Side-chain changes in a minibinder against a HigA family antitoxin

A site that mixes exposed leucines with lysines, a serine and open backbone groups poses a double problem: a binder must cover nonpolar surface while replacing the hydrogen bonds that nearby polar groups would make with water. Here that site belongs to a HigA family addiction module antitoxin from an unclassified Caballeronia, and the binder is a helical protein of 84 residues. All structures and binding effects described here are computed predictions, not measurements.

Target sequence: MQTHPARTPGTALKDLLEKNQLKQSEAAKKLEISEALLSLMIKDKARITTDMAVKIERVIGGSADQLVYPQLVADLAKAREAA

Starting binder: SSDGGGGDGLDEERASQRLSDLAQQIEALIARGDYDAALAAFEEFKAITAKQADNDEFEEFRDYEKDLAVRLEKLRRERARARS

Computed backbone of the complex, before any changes:
């Protein structure tokens, strides 16, 4: 069985930008956010909120679900561990 | 005057979550021109990063804070020009 690199919300977002041939600066302008905030999201330091995920889907493309799903899985794992 | 104690990990996680939320709120407020609300939210952002000043996990947030401070000052000057 082949293994794949770990997929996080940040790596999913970076992949989306590459598929659309958008630099982070261009994507940030389309989203009306700074490059600095976009970098935080790509590095998984800032969460991609549901509102932002829908905005990314609407303005750039891809699927909001693909950005939010890994965050939900990670959130549940943390909640179970903290219990 | 916190002496430190149990729950630092929870405080760290909550601080990270709040900074993430604030960053996105501030960006939205700037985009719609509500600069006074953006400045107020930025004060909370700074208060949180100050409490995490020697925590390396927050370095990217401190870098973001520097960028945001420059952007908000630039916007303040531009608003002053537009009114004159």
């Amino acid at each position: 069985m082949q293994t794949h690199p770990a997929r996080t919300p940040g790596t999913a977002l970076k992949d989306l930008l590459e598929k659309n041939q958008l630099k982070q600066s261009e994507a940030a302008k389309k989203l009306e956010i700074s490059e600095a905030l976009l970098s935080l999201m790509i590095k998984d330091k800032a969460r991609i909120t549901t509102d932002m995920a829908v905005k990314i889907e609407r303005v750039i493309g891809g699927s909001a679900d693909q950005l939010v799903y890994p965050q939900l899985v990670a959130d549940l794992a943390k909640a179970r561990e903290a219990a | 005057s916190s002496d430190g104690g149990g729950g630092d990990g929870l405080d760290e996680e909550r601080a990270s979550q709040r900074l993430s939320d604030l960053a996105q709120q501030i960006e939205a407020l700037i985009a719609r021109g509500d600069y006074d609300a953006a400045l107020a939210a930025f004060e909370e952002f700074k208060a949180i990063t100050a409490k995490q000043a020697d925590n390396d996990e927050f370095e990217e947030f401190r870098d973001y804070e520097k960028d945001l401070a420059v952007r908000l000052e630039k916007l303040r000057r531009e608003r002053a020009r537009a009114r004159s």

On helix 1 of the starting binder, E13 pairs with target K78, S20 and Q24 hydrogen-bond to the backbone of target R47, and E27 bonds to target S34. Binder E57, in a loop, and E60, on helix 3, form salt bridges with target K45. Further along helix 3, F61, Y64 and D67 together cover target A36, L37 and L40, and binder R71 bonds to target S34. Each mutant is made from the current lead, initially this design.

Mutant E27I/E60N is predicted to destabilize the complex severely. Isoleucine cannot reproduce the hydrogen bonds from E27 to target S34, and neutral asparagine cannot keep the salt bridge to target K45. Either loss could matter, but the mutant has no reliable bound structure to inspect.

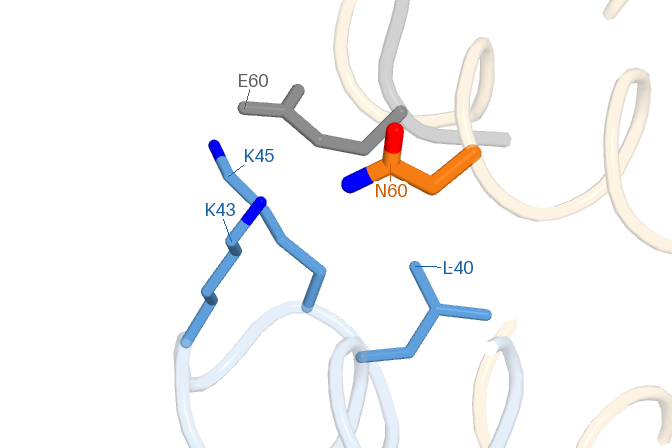
Binder change E60N near target L40, K43 and K45, with the old side chain gray, the new one orange and target residues blue. Throughout, dashed lines are the polar contacts of just the one model drawn; the text goes by what most predictions agree on, which may be fewer bonds.

E27V/R71Q is strongly disfavored by the calculation. Both original side chains hydrogen-bond to target S34, whereas valine has no polar group and glutamine has less reach than arginine. The binder cannot be placed with confidence, so a failure at S34 remains an inference.

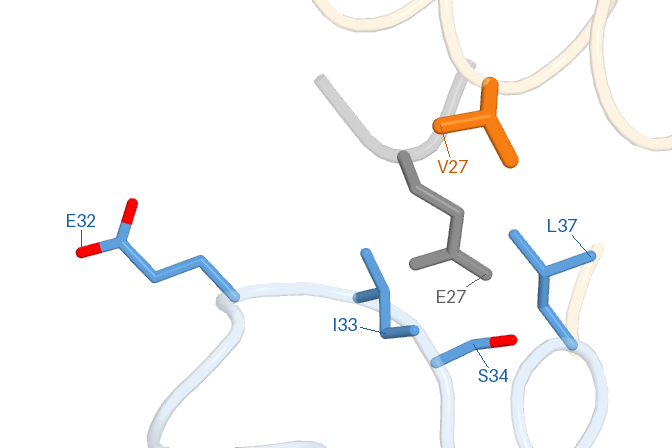
Binder change E27V near target E32, I33, S34 and L37.

For A23Y/E27Y, predicted binding is far weaker. A23 only grazes target L37, which E27 also touches. Two large rings here might crowd the interface while removing the carboxylate that serves target S34, although no dependable pose is available to confirm this.

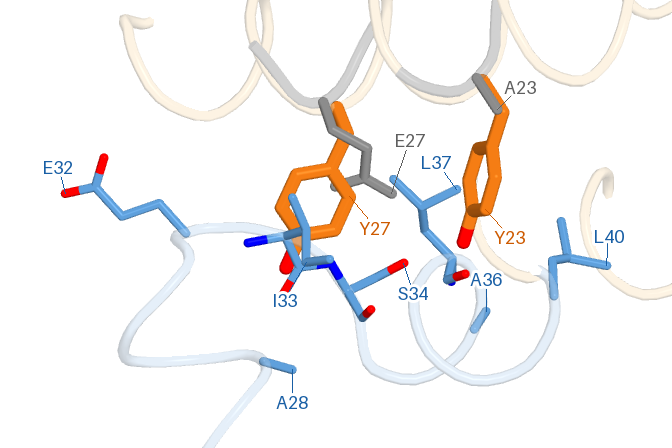
Binder changes A23Y/E27Y, laid onto the earlier pose, near target S34, A36, L37 and L40.

A31R/Y64F leaves predicted affinity about the same, and the starting design is retained. The new arginine reaches target E32, where alanine made no lasting contact. Phenylalanine covers target A36, L37 and L40 as tyrosine did, suggesting that the ring makes these contacts without needing its hydroxyl.

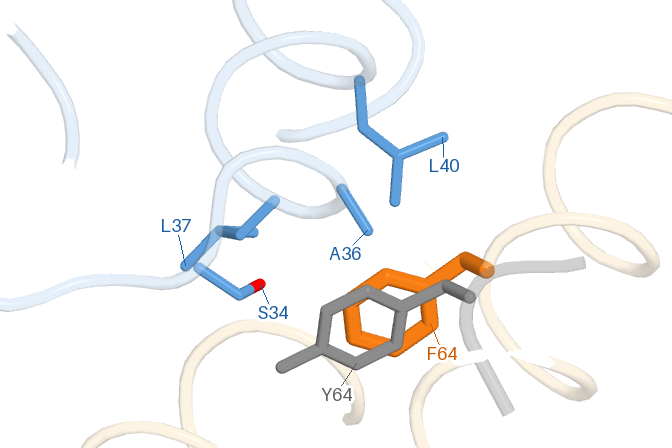
Binder change Y64F near target A36, L37 and L40.

Q24L/E27D is predicted to stabilize the complex and becomes the current lead. Leucine gives up glutamine's hydrogen bonds to target T49 and the R47 backbone but stays against target L37, a natural nonpolar partner. Aspartate keeps the bonds to the side chain and backbone of target S34, perhaps with less flexibility to lose than glutamate. Binder S20 also loses contact with target A46. Neither change can be credited alone.

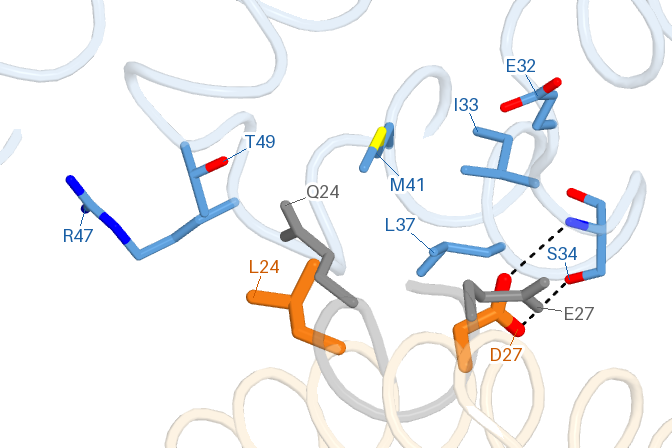
Binder changes Q24L/E27D near target S34, L37, R47 and T49.

With A23T/E60Q, predicted affinity is much lower. In the current lead, A23 lies just within reach of target L37 and L40, and E60 rests against target K43 and K45. A branched threonine may fit poorly, and glutamine removes a negative charge beside two lysines. The modelled arrangement is too uncertain to test either idea.

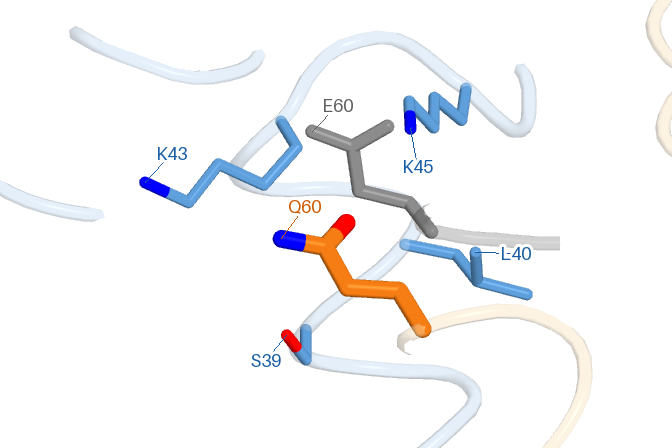
Binder change E60Q near target L40, K43 and K45.

The calculation favors A41G/E60D, and both changes are carried forward. Aspartate stays against target K43 and K45 and adds a salt bridge to K43, so the shorter acid may position its charge better. Binder position 41, on helix 2, has no persistent target contact before or after, though an indirect contribution from glycine cannot be excluded.

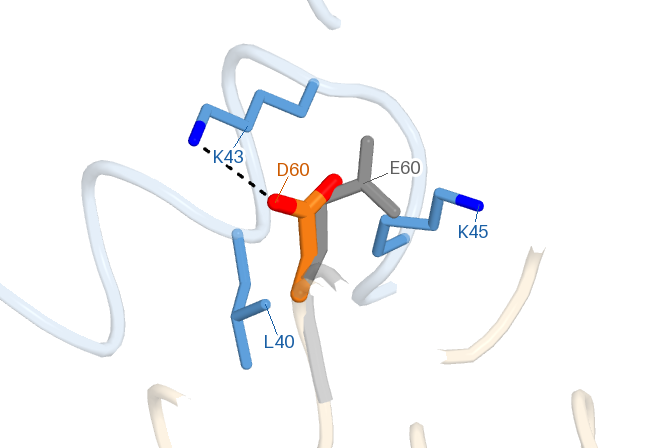
Binder change E60D near target L40, K43 and K45.

E13D/A23G makes predicted binding much weaker. Aspartate no longer reaches target K78, and glycine gives up alanine's light contact with target L37 and L40. Binder R71 also loses its hydrogen bond to target S34. Both new residues form helices less readily than those they replace, so a loosened helix 1 is one possible cause.

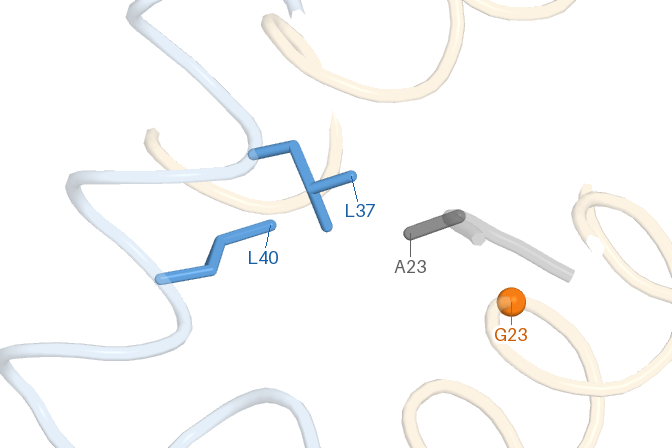
Binder change A23G near target L37 and L40.

Q17V/D27N is predicted to destabilize the complex greatly. Position 17 trades a glancing contact with target R47 for one with K78. Asparagine still touches target L37 but loses the hydrogen bonds to S34, suggesting that an amide is a poor substitute for this carboxylate. The wider interface rearranges: binder S20 switches from the backbone of target R47 to that of K45, L24 leaves target L37, and E57 loses its salt bridge. New links from binder D60 to target K45 and from D67 to target S34 apparently do not compensate.

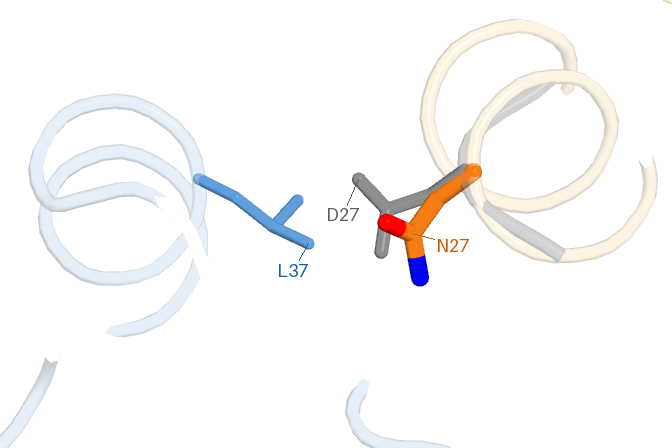
Binder change D27N near target L37, with the old binder laid onto the new pose.

For E13R/Y64F, predicted affinity is higher, and this mutant becomes the current lead. Arginine gives up the salt bridge to target K78 and only brushes target E81, so that bridge appears dispensable. F64 keeps the ring's contacts with target A36, L37 and L40. Y64F brought no net gain alongside A31R in an earlier background, and the contacts do not clearly explain the gain here.

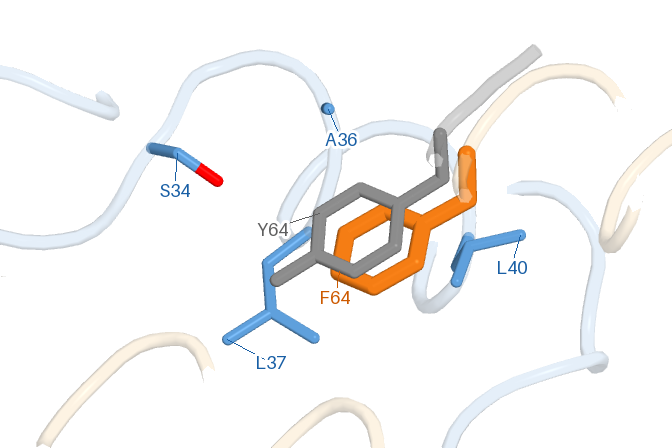
Binder change Y64F near target S34, A36, L37 and L40.

Y35R/F61P is heavily disfavored by the calculation. Binder Y35, on helix 2, makes no regular contact with the target, whereas F61 lies against target L40 and K45. Proline removes that ring and lacks the backbone NH needed for normal helical hydrogen bonding. Distortion of helix 3 is plausible, but no trustworthy complex emerges, and R35 could also disturb the fold.

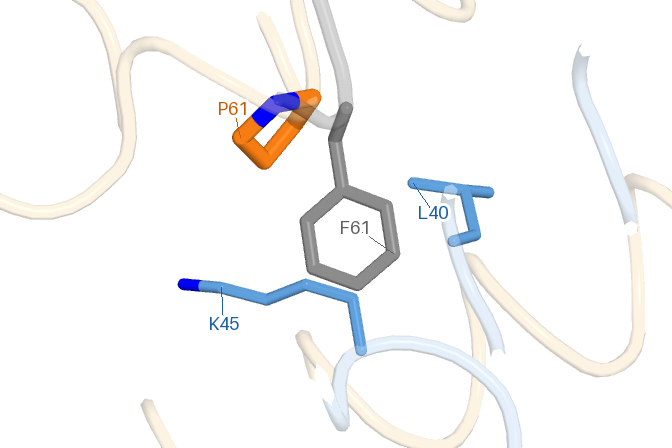
Binder change F61P, laid onto the earlier pose, near target L40 and K45.

Predicted binding of S20M/F61V is far weaker. Methionine lies along target K45, A46 and R47 but loses serine's hydrogen bond to the R47 backbone. Valine scarcely reaches target L40 and K45, and binder L24 separates from target L37. The added methionine contacts seem insufficient to offset this combined loss of polar bonding and nonpolar cover.

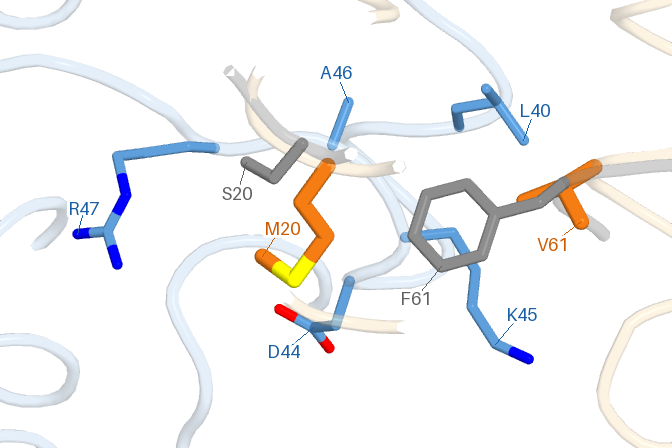
Binder changes S20M/F61V near target L40, K45, A46 and R47.

L24N/F61E is roughly neutral in the calculation and is not adopted. Asparagine exchanges contact with target L37 for a hydrogen bond to the R47 backbone. Glutamate gives up target L40 but forms a salt bridge with K45, as binder D60 now does too. New polar interactions may balance the lost packing, so these positions need not be hydrophobic, at least when changed together.

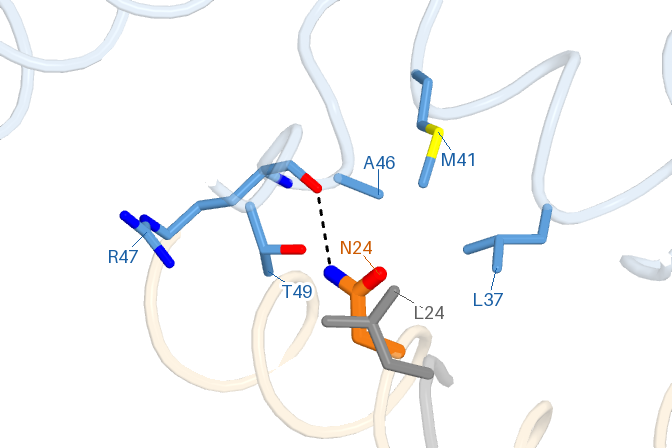
Binder change L24N near target L37, A46, R47 and T49.

A31N/R71M sharply lowers predicted affinity. Asparagine gains a hydrogen bond to the backbone of target E32, and binder D27 gains contact with target I33. Methionine still touches target S34 but cannot donate arginine's hydrogen bond. That loss may outweigh the additions, although the two changes are not separated.

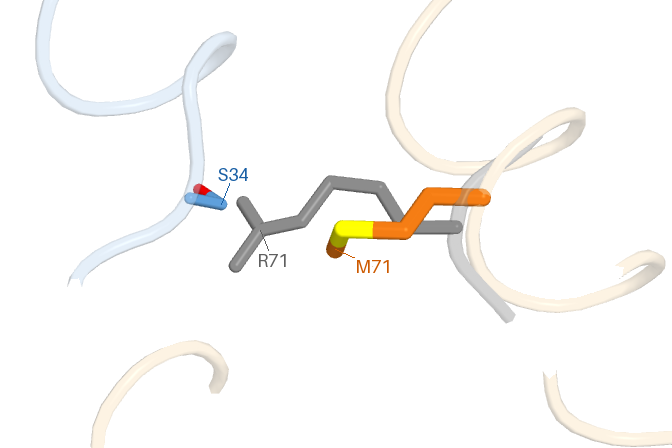
Binder change R71M near target S34, with the old binder laid onto the new pose.

D27K/R71Q is predicted to destabilize the complex markedly. Lysine reverses the charge at position 27 and retains only the contact with target L37, while glutamine falls out of contact, leaving neither bonded to target S34. Binder L24 and D67 lose their packing, S20 moves to the backbone of target K45, and D60 picks up target S39 and L40. As with Q17V/D27N, the binder seems to shift when its hold on S34 is disrupted.

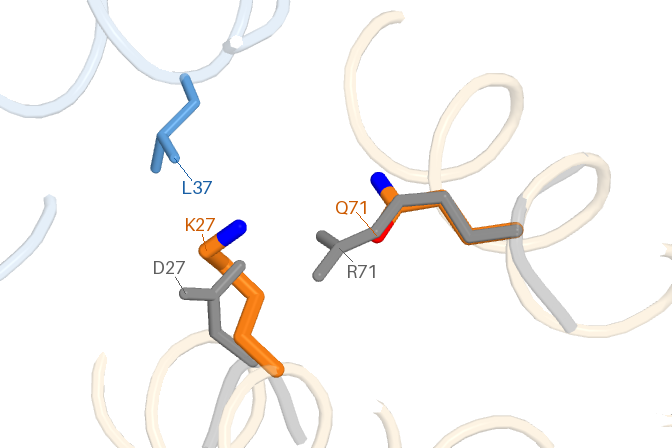
Binder changes D27K/R71Q near target L37, with the old binder laid onto the new pose.

With D21L/D67E, predicted binding is much weaker. Leucine loses aspartate's marginal contact with target R47, glutamate remains against target A36, and binder S20 gains a bond to the backbone of target K45. Removing an acid near R47 may cost some attraction, but these small differences do not explain so large an effect.

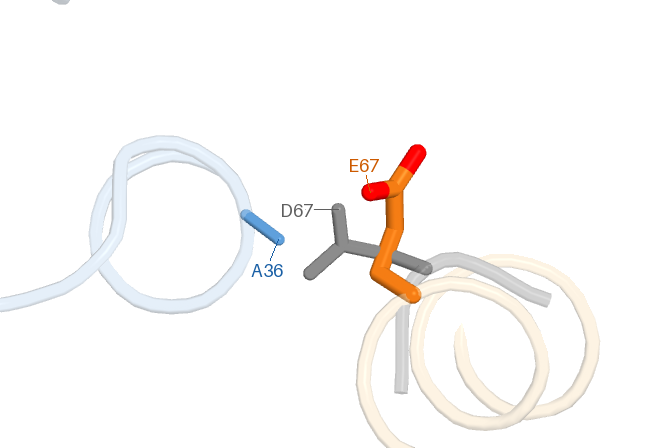
Binder change D67E near target A36.

The best design carries E13R/Q24L/E27D/A41G/E60D/Y64F. Its predicted binding is far stronger than that of the starting binder, and its interface is modelled with confidence.

Final binder: SSDGGGGDGLDERRASQRLSDLALQIDALIARGDYDAALAGFEEFKAITAKQADNDEFEDFRDFEKDLAVRLEKLRRERARARS

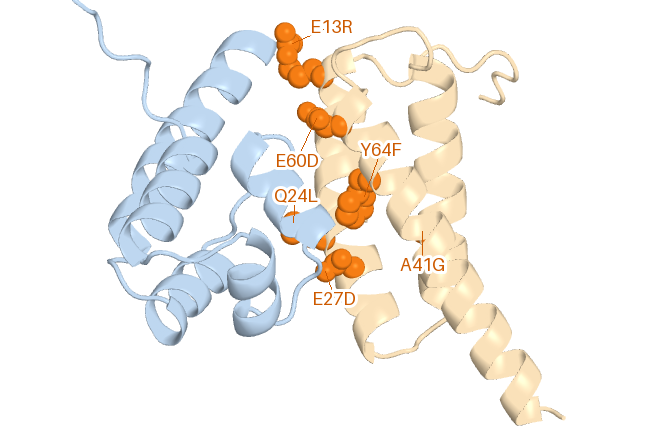
The whole final complex, with the target pale blue, the binder pale orange and side chains that differ from the start shown as orange spheres.

The predictions favor a binder that holds target S34 from two helices, with a short acid at position 27 and arginine at 71. Beside this polar anchor, binder L24, F61 and F64 cover the nonpolar patch of target A36, L37 and L40, with D67 also resting on A36. Polar residues at 24 and 61 are tolerated as a pair when both find partners. Across the patch, the favored arrangement has binder S20 bonded to the backbone of target R47, and the acids E57 and D60 paired with target K45 and K43, respectively.

Because the changes come in pairs, the cautions are inferences. The calculations argue against removing the acid at binder position 27 or 60, replacing R71 or A23, placing proline in helix 3, and shrinking F61 without supplying a polar interaction in return. Extra contacts elsewhere do not rescue predicted binding in any mutant that loses the hydrogen bonding from position 27 or 71 to target S34.